# Shaping a nanobody against an Actinomycetota virulence factor domain

The starting design is a nanobody that sits against its target, a virulence factor domain-containing protein from Actinomycetota, using all three CDR loops and part of its framework.

Target sequence: MSRRRSRTPGITTIYWRDIPAQITATTDNGHNEKIMLHPRFQHAIDRAAHVAGLTETHKYIEQWRRVTTAVEGDTVAAAQSTADGIHSQYEKNRLEALVANGGLEPHKQPQPHNEKEPQHND

Starting nanobody: EVQLVESGGGVVQPGGSLRLSCAASGFTFSIGVMAWYRQAAGIERELIASIDSDGKAGYVDSVKGRFTISRDNSENTMYLQMNSLRAEDTGLYYCARFVKKRGAEFYWGQGTLVTVSS

Folding the sequences together gives this model.
């Protein structure tokens, strides 16, 4: 009961609604190492907040969520790998869709196969 | 380098009052948003109050009217005055700092325990 650091080694990903913003690796010692994401994520969050009408400080802050995943081994390497994956998965089109929907995934079915999306290519 | 240290927690009877403090160091205190979060047993940490750099406060409905957040930039300290405490206010209270510089940055204290029991 005297240990103050409740440390589950792992990774914490912070989202504004569904837009990732930050990853923190927590080591066995309880140290936290932050992994920076590309600035486009914060830019998308700012734009999404405007779309959703959530720019008043308290309402904006209410949208932050934390997702923690336990990780065995090198949590810093795992956090970096997660950041790399986020950079790959959140390409321009996905971020624009999140922005247009106020920071929320446009529903959990973003890829109805190919039948209804013969999108123009320009 | 960034440190947030909460204090002022304790055991209090329902209807009582407590004042929490958050001593901050390692950053320019007057910039950014400070907040209090609360974590009851078995529940994720929840935002309960925030205060921006201009001193504008916001609260969740369950504490509005009973809790007052404030900041003293000359002492690098944020406060939470808690009045009319209820059993459901029991929990670990965390000081937090949010700032947007090249992306969102969050910093947390280690928490101070508040127990409201008869």
């Amino acid at each position: 009961m005297s240990r103050r650091r409740s440390r589950t080694p792992g990774i914490t990903t912070i989202y504004w609604r569904d837009i990732p913003a930050q990853i923190t690796a927590t080591t066995d010692n309880g140290h936290n190492e932050k992994i920076m994401l590309h600035p486009r994520f914060q830019h998308a969050i700012d734009r999404a907040a405007h779309v959703a009408g959530l720019t008043e400080t308290h309402k904006y802050i209410e949208q932050w969520r934390r997702v923690t995943t336990a990780v065995e081994g090198d949590t810093v390497a795992a956090a970096q790998s997660t950041a790399d994956g986020i950079h790959s998965q959140y390409e321009k089109n996905r971020l624009e869709a999140l922005v247009a929907n106020g920071g929320l995934e446009p529903h959990k079915q973003p890829q109805p196969h190919n039948e209804k999306e013969p999108q123009h290519n320009d | 380098e960034v440190q947030l240290v909460e204090s002022g927690g304790g055991v209090v009877q329902p209807g009582g009052s407590l004042r929490l403090s958050c001593a901050a160091s390692g950053f320019t205190f007057s910039i950014g948003v400070m907040a209090w979060y609360r974590q009851a047993a078995g529940i994720e940490r929840e935002l309960i109050a925030s205060i921006d750099s201009d001193g504008k406060a916001g609260y969740v409905d369950s504490v509005k009217g009973r809790f007052t957040i404030s900041r003293d930039n000359s002492e690098n300290t944020m406060y939470l005055q808690m009045n009319s405490l209820r059993a459901e206010d029991t929990g670990l209270y965390y000081c937090a700092r949010f700032v947007k510089k090249r992306g969102a940055e969050f910093y947390w204290g280690q928490g101070t325990l508040v127990t409201v029991s008869s």

Numbering runs sequentially along each chain, not by an antibody scheme. The binder's V33, L47, S50 and G58 meet a helical patch formed by target T57, H58, I61 and E62. CDR3 reaches target I14, Q42, D46, Y60 and W64, while framework R45 and W108 lie against target R66.

Every structure here, like every gain, loss or tie, is computed rather than measured. Each design mutates the reference, the best binder so far, and is compared with it.

## The CDR3 loop

The binder's G103 only grazes target Q42. Does G103Y help or harm binding?

Prediction: It helps greatly, and this design becomes the reference. The tyrosine rests against target M36 and Q42, the pose shifts, and binder F106 leaves target I14. The ring probably covers surface that glycine leaves bare.

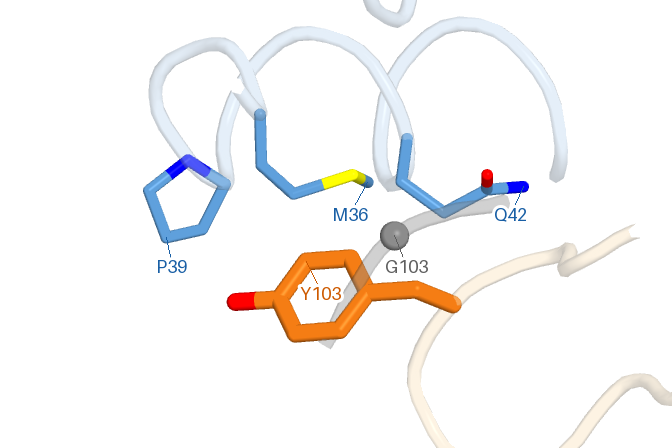
G103Y beside target M36, P39 and Q42, with the old side chain gray, the new one orange and target residues blue. Only one of the repeated predictions is pictured each time, with dashes for its possible hydrogen bonds; the discussion ignores those that don't recur across predictions.

The binder's K101 has no lasting contact with the target. What is the call on K101G: keep, cut or indifferent?

Prediction: Cut; modelled binding worsens sharply. The binder moves, separating its F98 from target Y60, K100 from target D46 and Y103 from target Q42. With these neighbors, glycine may change the loop's shape.

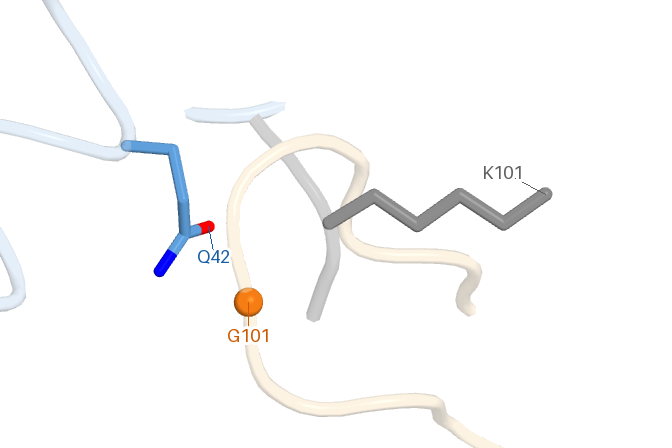
K101G with target Q42, the old binder overlaid on the new pose.

Binder K100 forms a salt bridge with target D46, K101 is free, and Y103 meets target M36 and Q42. Is K100R+K101G+Y103G a gain, a loss or a wash?

Prediction: A large loss. In a shifted pose, all three new residues merely brush the target, and binder A104 loses its backbone hydrogen bond to target Q42. No single mutation can take the blame.

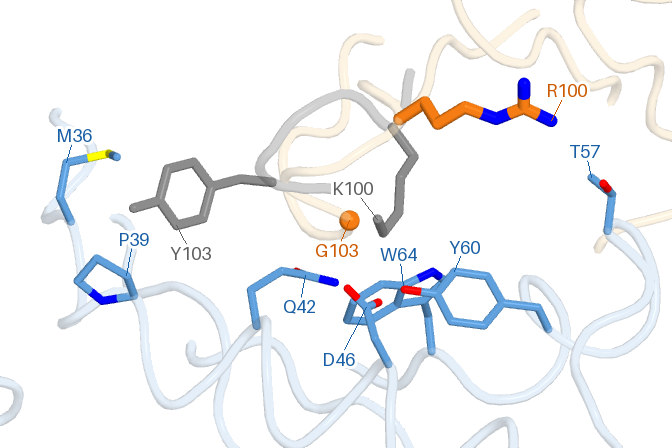
K100R and Y103G among target M36, Q42, D46, T57 and W64.

## CDR2 and CDR3 across the interface

In CDR2, the backbone of G58 hydrogen-bonds to target H58. In CDR3, Y103 covers target M36, while F106 touches target W64 and bonds through its backbone to target K34. Does G58L+Y103V+F106D hold on any differently?

Prediction: Yes, it is expected to hold far less well, and it cannot be placed reliably. Losing two aromatic rings may contribute.

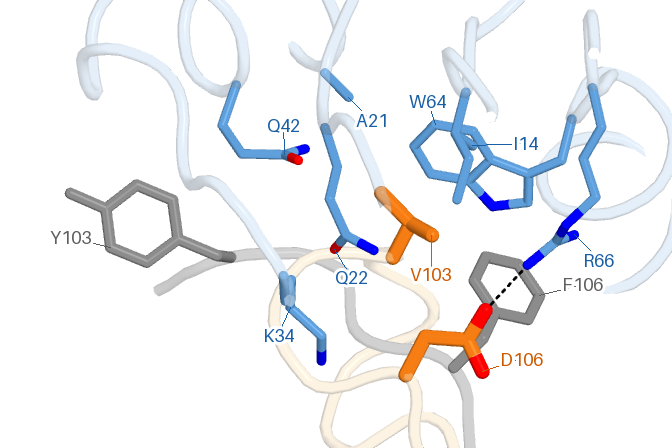
F106D and Y103V near target K34, Q42 and W64.

Binder G58, K100 and Y103 engage target H58, D46 and M36, respectively. Is G58S+K100G+Y103G helpful or harmful?

Prediction: Very harmful, with no dependable pose. Stripping a salt bridge and a ring from CDR3 is a plausible cause, though the serine could matter too.

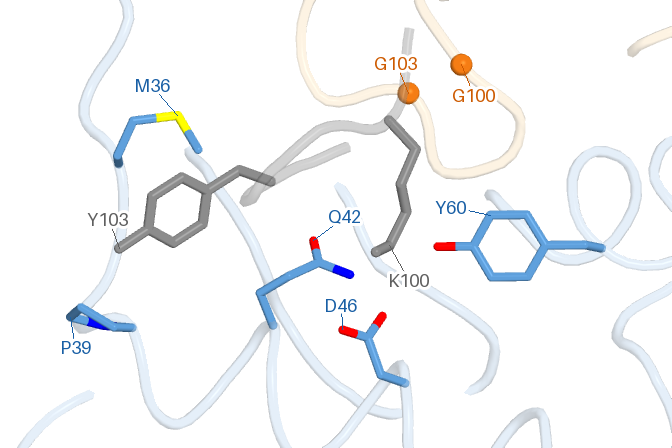
Y103G and K100G overlaid on the reference pose, near target M36, Q42 and D46.

Binder K101 and E105 lack steady partners, whereas Y103 lies against target M36 and Q42. Should K101R+Y103G+E105K be kept, cut or shrugged off?

Prediction: Cut; computed binding is much worse. R101 finds no stable partner, G103 skims target Q42, and K105 hardly reaches target K34. The added positive charge apparently cannot replace the ring's packing.

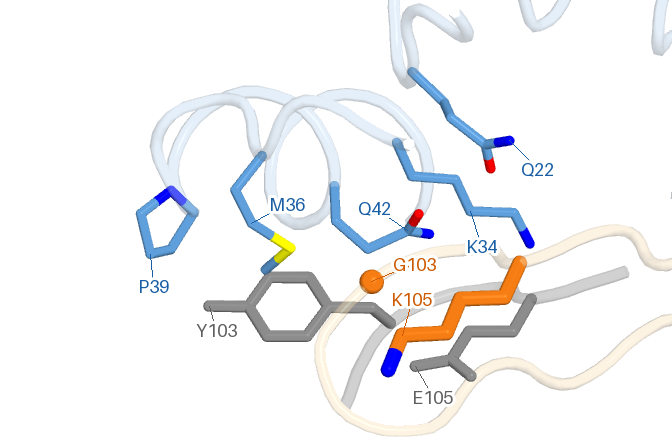
Y103G and E105K beside target K34, M36 and Q42.

Y103F removes only the hydroxyl from the ring that meets target M36 and Q42. Gain, loss or wash?

Prediction: A loss. The pose changes and the ring moves to target I14 and W64. Binder V33 leaves target I61, and F106 loses its bond to target K34. The hydroxyl seems to help determine where the ring settles.

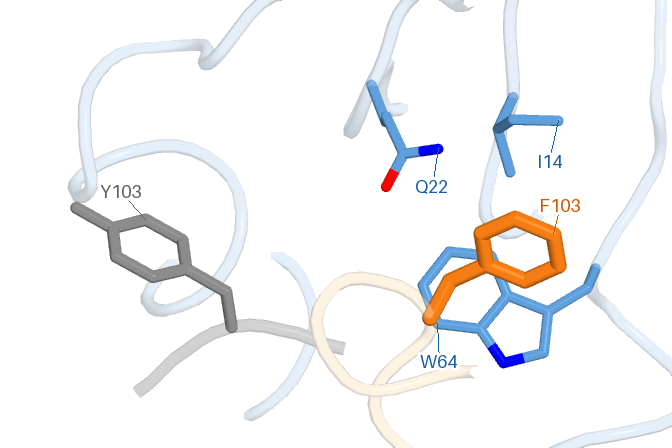
Y103F near target I14, Q22 and W64, the old binder overlaid on the new pose.

G58H+K100V+Y103Q replaces the partners of target H58, D46 and M36. Does the binder's grip change?

Prediction: Yes, the modelled grip is far weaker, and no trustworthy arrangement emerges. Valine cannot form a salt bridge and glutamine lacks a ring, but their effects cannot be separated from the histidine's.

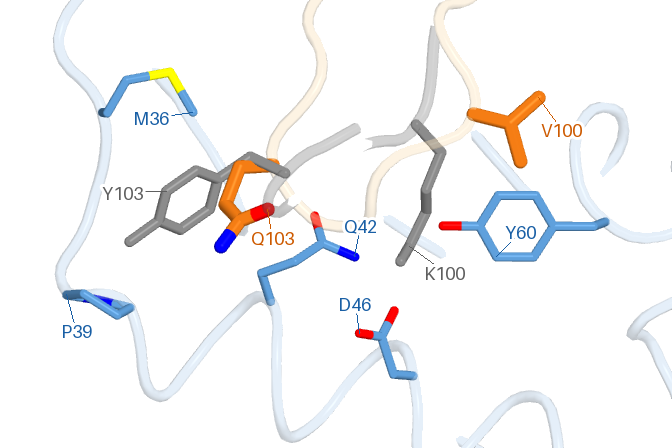
Y103Q and K100V overlaid on the reference pose, near target M36, Q42 and D46.

Binder G58 uses only its backbone to bond with target H58. Does G58S alone help or harm?

Prediction: It harms greatly. Serine presses against target H58, and the backbone bonds from binder positions 58 and 59 disappear. The shifted binder gains contacts from Y37 to the backbone of target I61 and from W108 to target R66, but loses those from V33 to target I61 and F106 to target K34. Even a small side chain probably obstructs the close approach of CDR2.

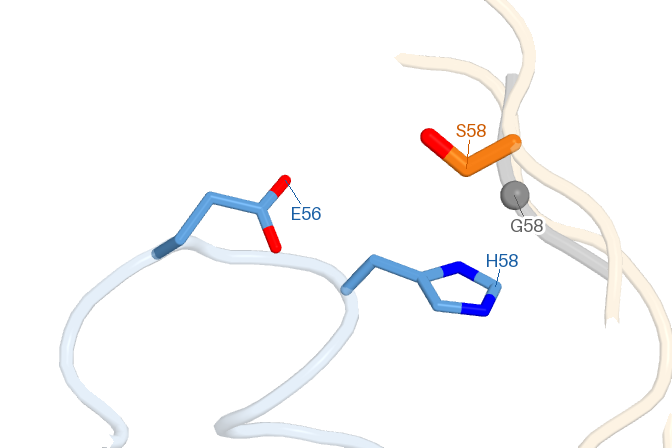
G58S beside target E56 and H58.

## Around target Q42, D46 and Y60

Binder K100 pairs with target D46, and K101 is free. A104 touches target W64 and bonds through its backbone to target Q42. For K100R+K101G+A104D, is the call keep, cut or indifferent?

Prediction: Keep; computed binding improves, and this design, which retains Y103, becomes the reference. R100 preserves the salt bridge and also leans on target Y60. D104 keeps alanine's contacts and adds hydrogen bonds to target Q42 and Y60, despite the like charge of target D46 nearby. Binder Y103 trades target Q42 for a hydrogen bond to the backbone of target L37, and target K34 exchanges its bond to binder F106 for a salt bridge with E105.

The richer polar network probably explains the gain, though no mutation is isolated. Notice that K101G, so costly alone, is tolerated in this company.

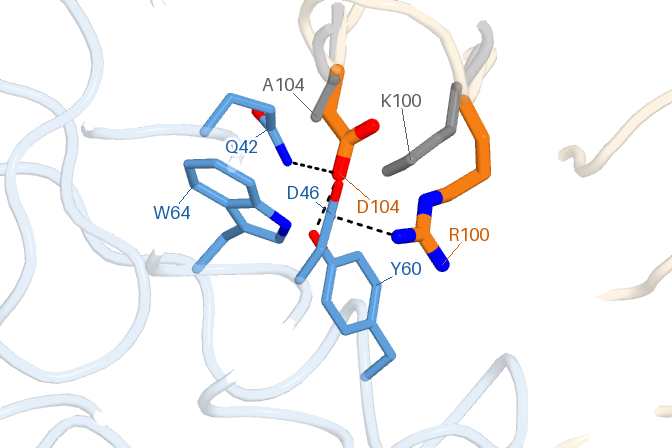
A104D and K100R among target Q42, D46, Y60 and W64.

In CDR1, V33 touches target T57, while in CDR3, R100 and D104 engage target Q42, D46, Y60 and W64. Does V33I+R100G+D104A come out as a gain, a loss or a wash?

Prediction: A large loss, leaving the placement uncertain. Dismantling the polar network is the likely cause, although the isoleucine's share is unknown.

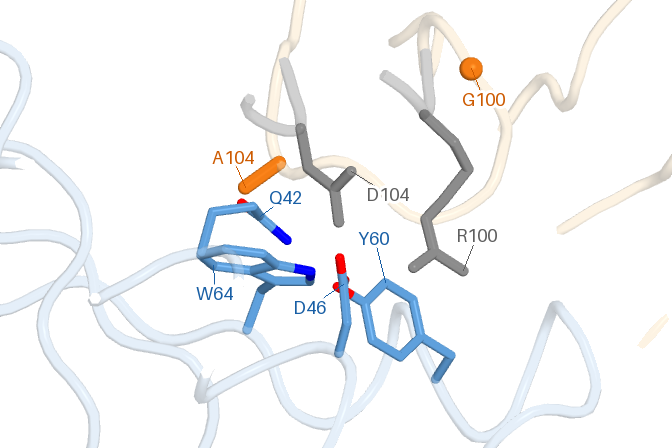
D104A and R100G overlaid on the reference pose, near target Q42, D46 and Y60.

Binder G58 bonds to target H58, R100 pairs with target D46, and Y103 meets target M36, L37 and P39. Does swapping in G58A+R100K+Y103G alter the hold?

Prediction: Yes, the expected hold is much poorer, with no clear pose. Lysine reaches target D46 in earlier designs, so suspicion falls more on the other two mutations.

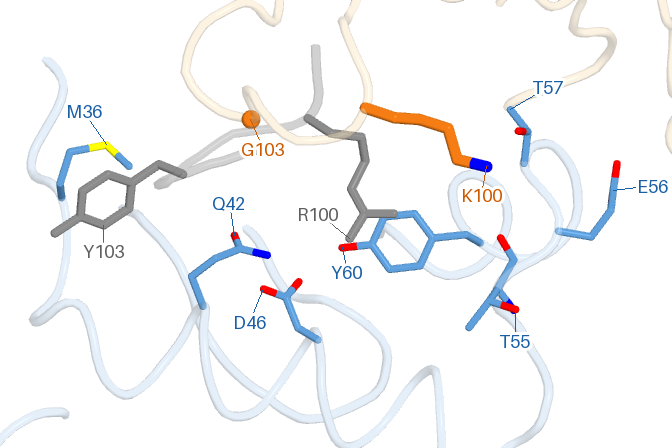
Y103G and R100K overlaid on the reference pose, near target M36, D46 and Y60.

## Along the strands bearing target K34, M36 and W64

Binder Y103 lies against target M36 and P39 and bonds to the backbone of target L37. Does Y103G by itself help or harm?

Prediction: It harms severely, and the binder has no convincing placement. Even with R100 and D104 present, the tyrosine appears to anchor the loop.

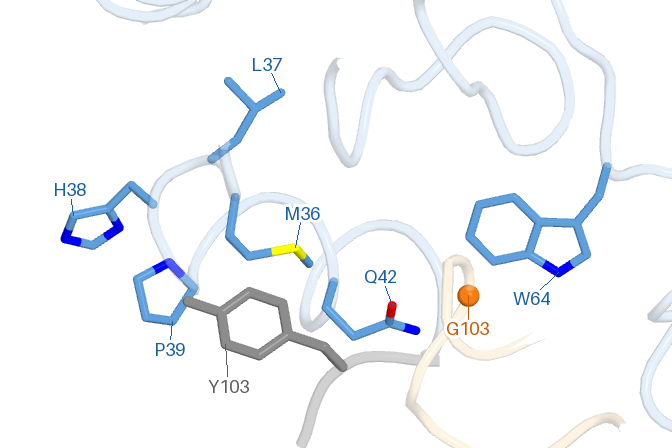
Y103G overlaid on the reference pose, near target M36, L37 and P39.

Binder S50, in CDR2, hydrogen-bonds to target H58, D104 bonds to target Q42 and Y60, and E105 pairs with target K34. Is S50R+D104I+E105K one to keep, one to cut or neither?

Prediction: Cut; modelled binding falls steeply, and the pose is unresolved. Crowding at target H58, lost hydrogen bonds and repulsion from target K34 could each contribute.

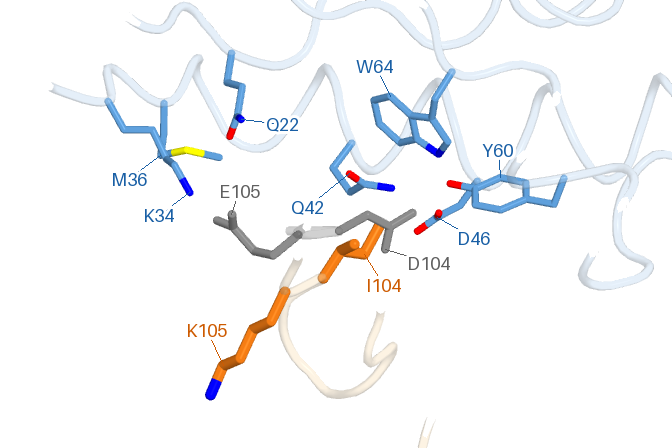
D104I and E105K overlaid on the reference pose, near target K34, Q42 and Y60.

Y103K puts a flexible, charged chain where the tyrosine meets target M36, L37 and P39. Gain, loss or wash?

Prediction: A large loss. Lysine only brushes target M36 and Q42. The pose shifts, bringing binder W108 against target R66 but breaking the salt bridges from binder E44 to target R66 and E105 to target K34. Length seems a poor substitute for a flat ring on this nonpolar patch.

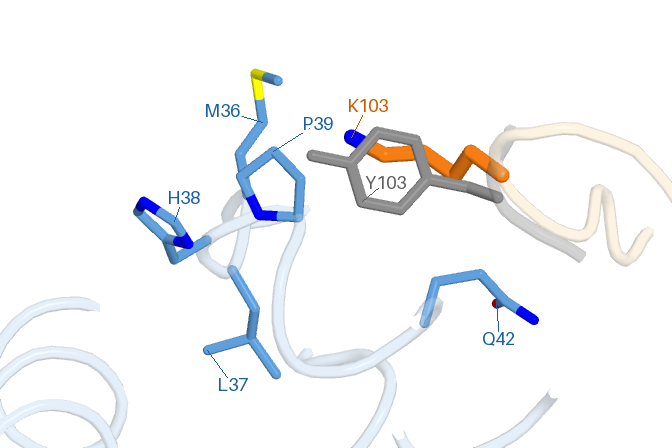
Y103K beside target M36, L37, P39 and Q42.

Binder E105 forms a salt bridge with target K34. With E105I, does the binder hold on any differently?

Prediction: Not really; computed binding is about the same, and the reference stays. Isoleucine scarcely reaches target K34, but binder F106 regains its backbone bond to that residue, perhaps offsetting the lost bridge.

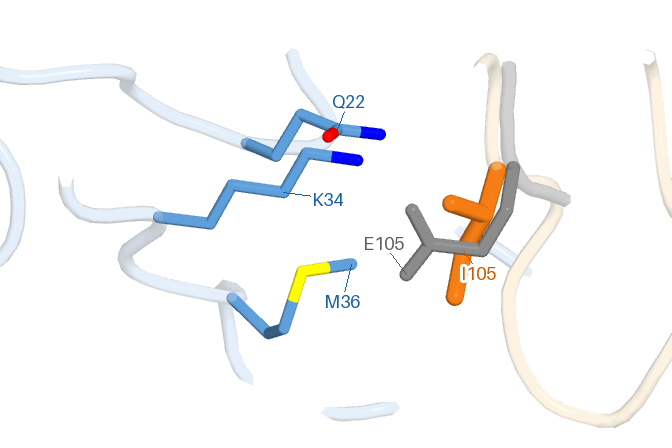
E105I near target Q22, K34 and M36.

Binder F106 rests against target W64. Does F106M help or harm?

Prediction: It harms. Methionine still touches target W64, and binder F98 now does too, so the contacts alone do not explain the decline. A rigid ring may suit the tryptophan better.

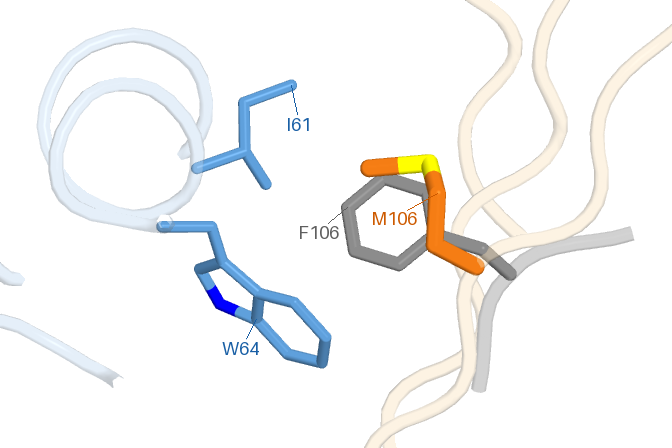
F106M beside target I61 and W64.

## What this target wants

The best design carries K100R+K101G+Y103 in place of G103+A104D, that is, K100R+K101G+G103Y+A104D. It has a confidently modelled interface and is predicted to bind far better than the start.

Final nanobody: EVQLVESGGGVVQPGGSLRLSCAASGFTFSIGVMAWYRQAAGIERELIASIDSDGKAGYVDSVKGRFTISRDNSENTMYLQMNSLRAEDTGLYYCARFVRGRYDEFYWGQGTLVTVSS

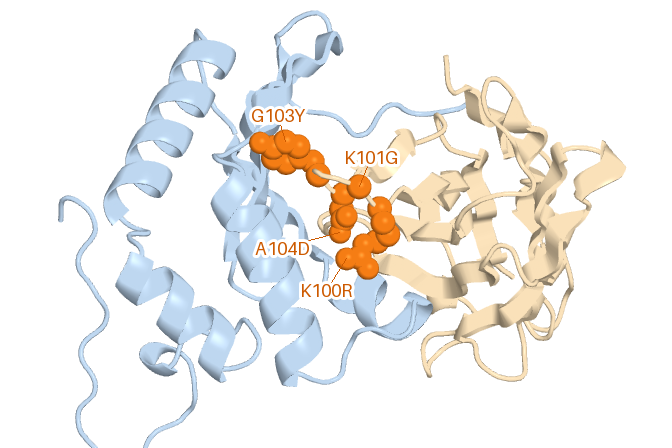
The final complex, with the target pale blue, the binder pale orange and side chains that differ from the start as orange spheres.

In CDR3, the predictions favor tyrosine at 103, with a ring for target M36 and P39 and a hydrogen bond to the backbone of target L37. They favor arginine at 100 and aspartate at 104, introduced together with G101, to engage target Q42, D46 and Y60, and phenylalanine over methionine at 106 against target W64. In CDR2, they favor glycine at 58, which appears to let the backbone reach target H58. The salt bridge from binder E105 looks dispensable.

The predictions argue against adding a side chain at binder position 58, replacing Y103 even with phenylalanine, or introducing G101 on its own.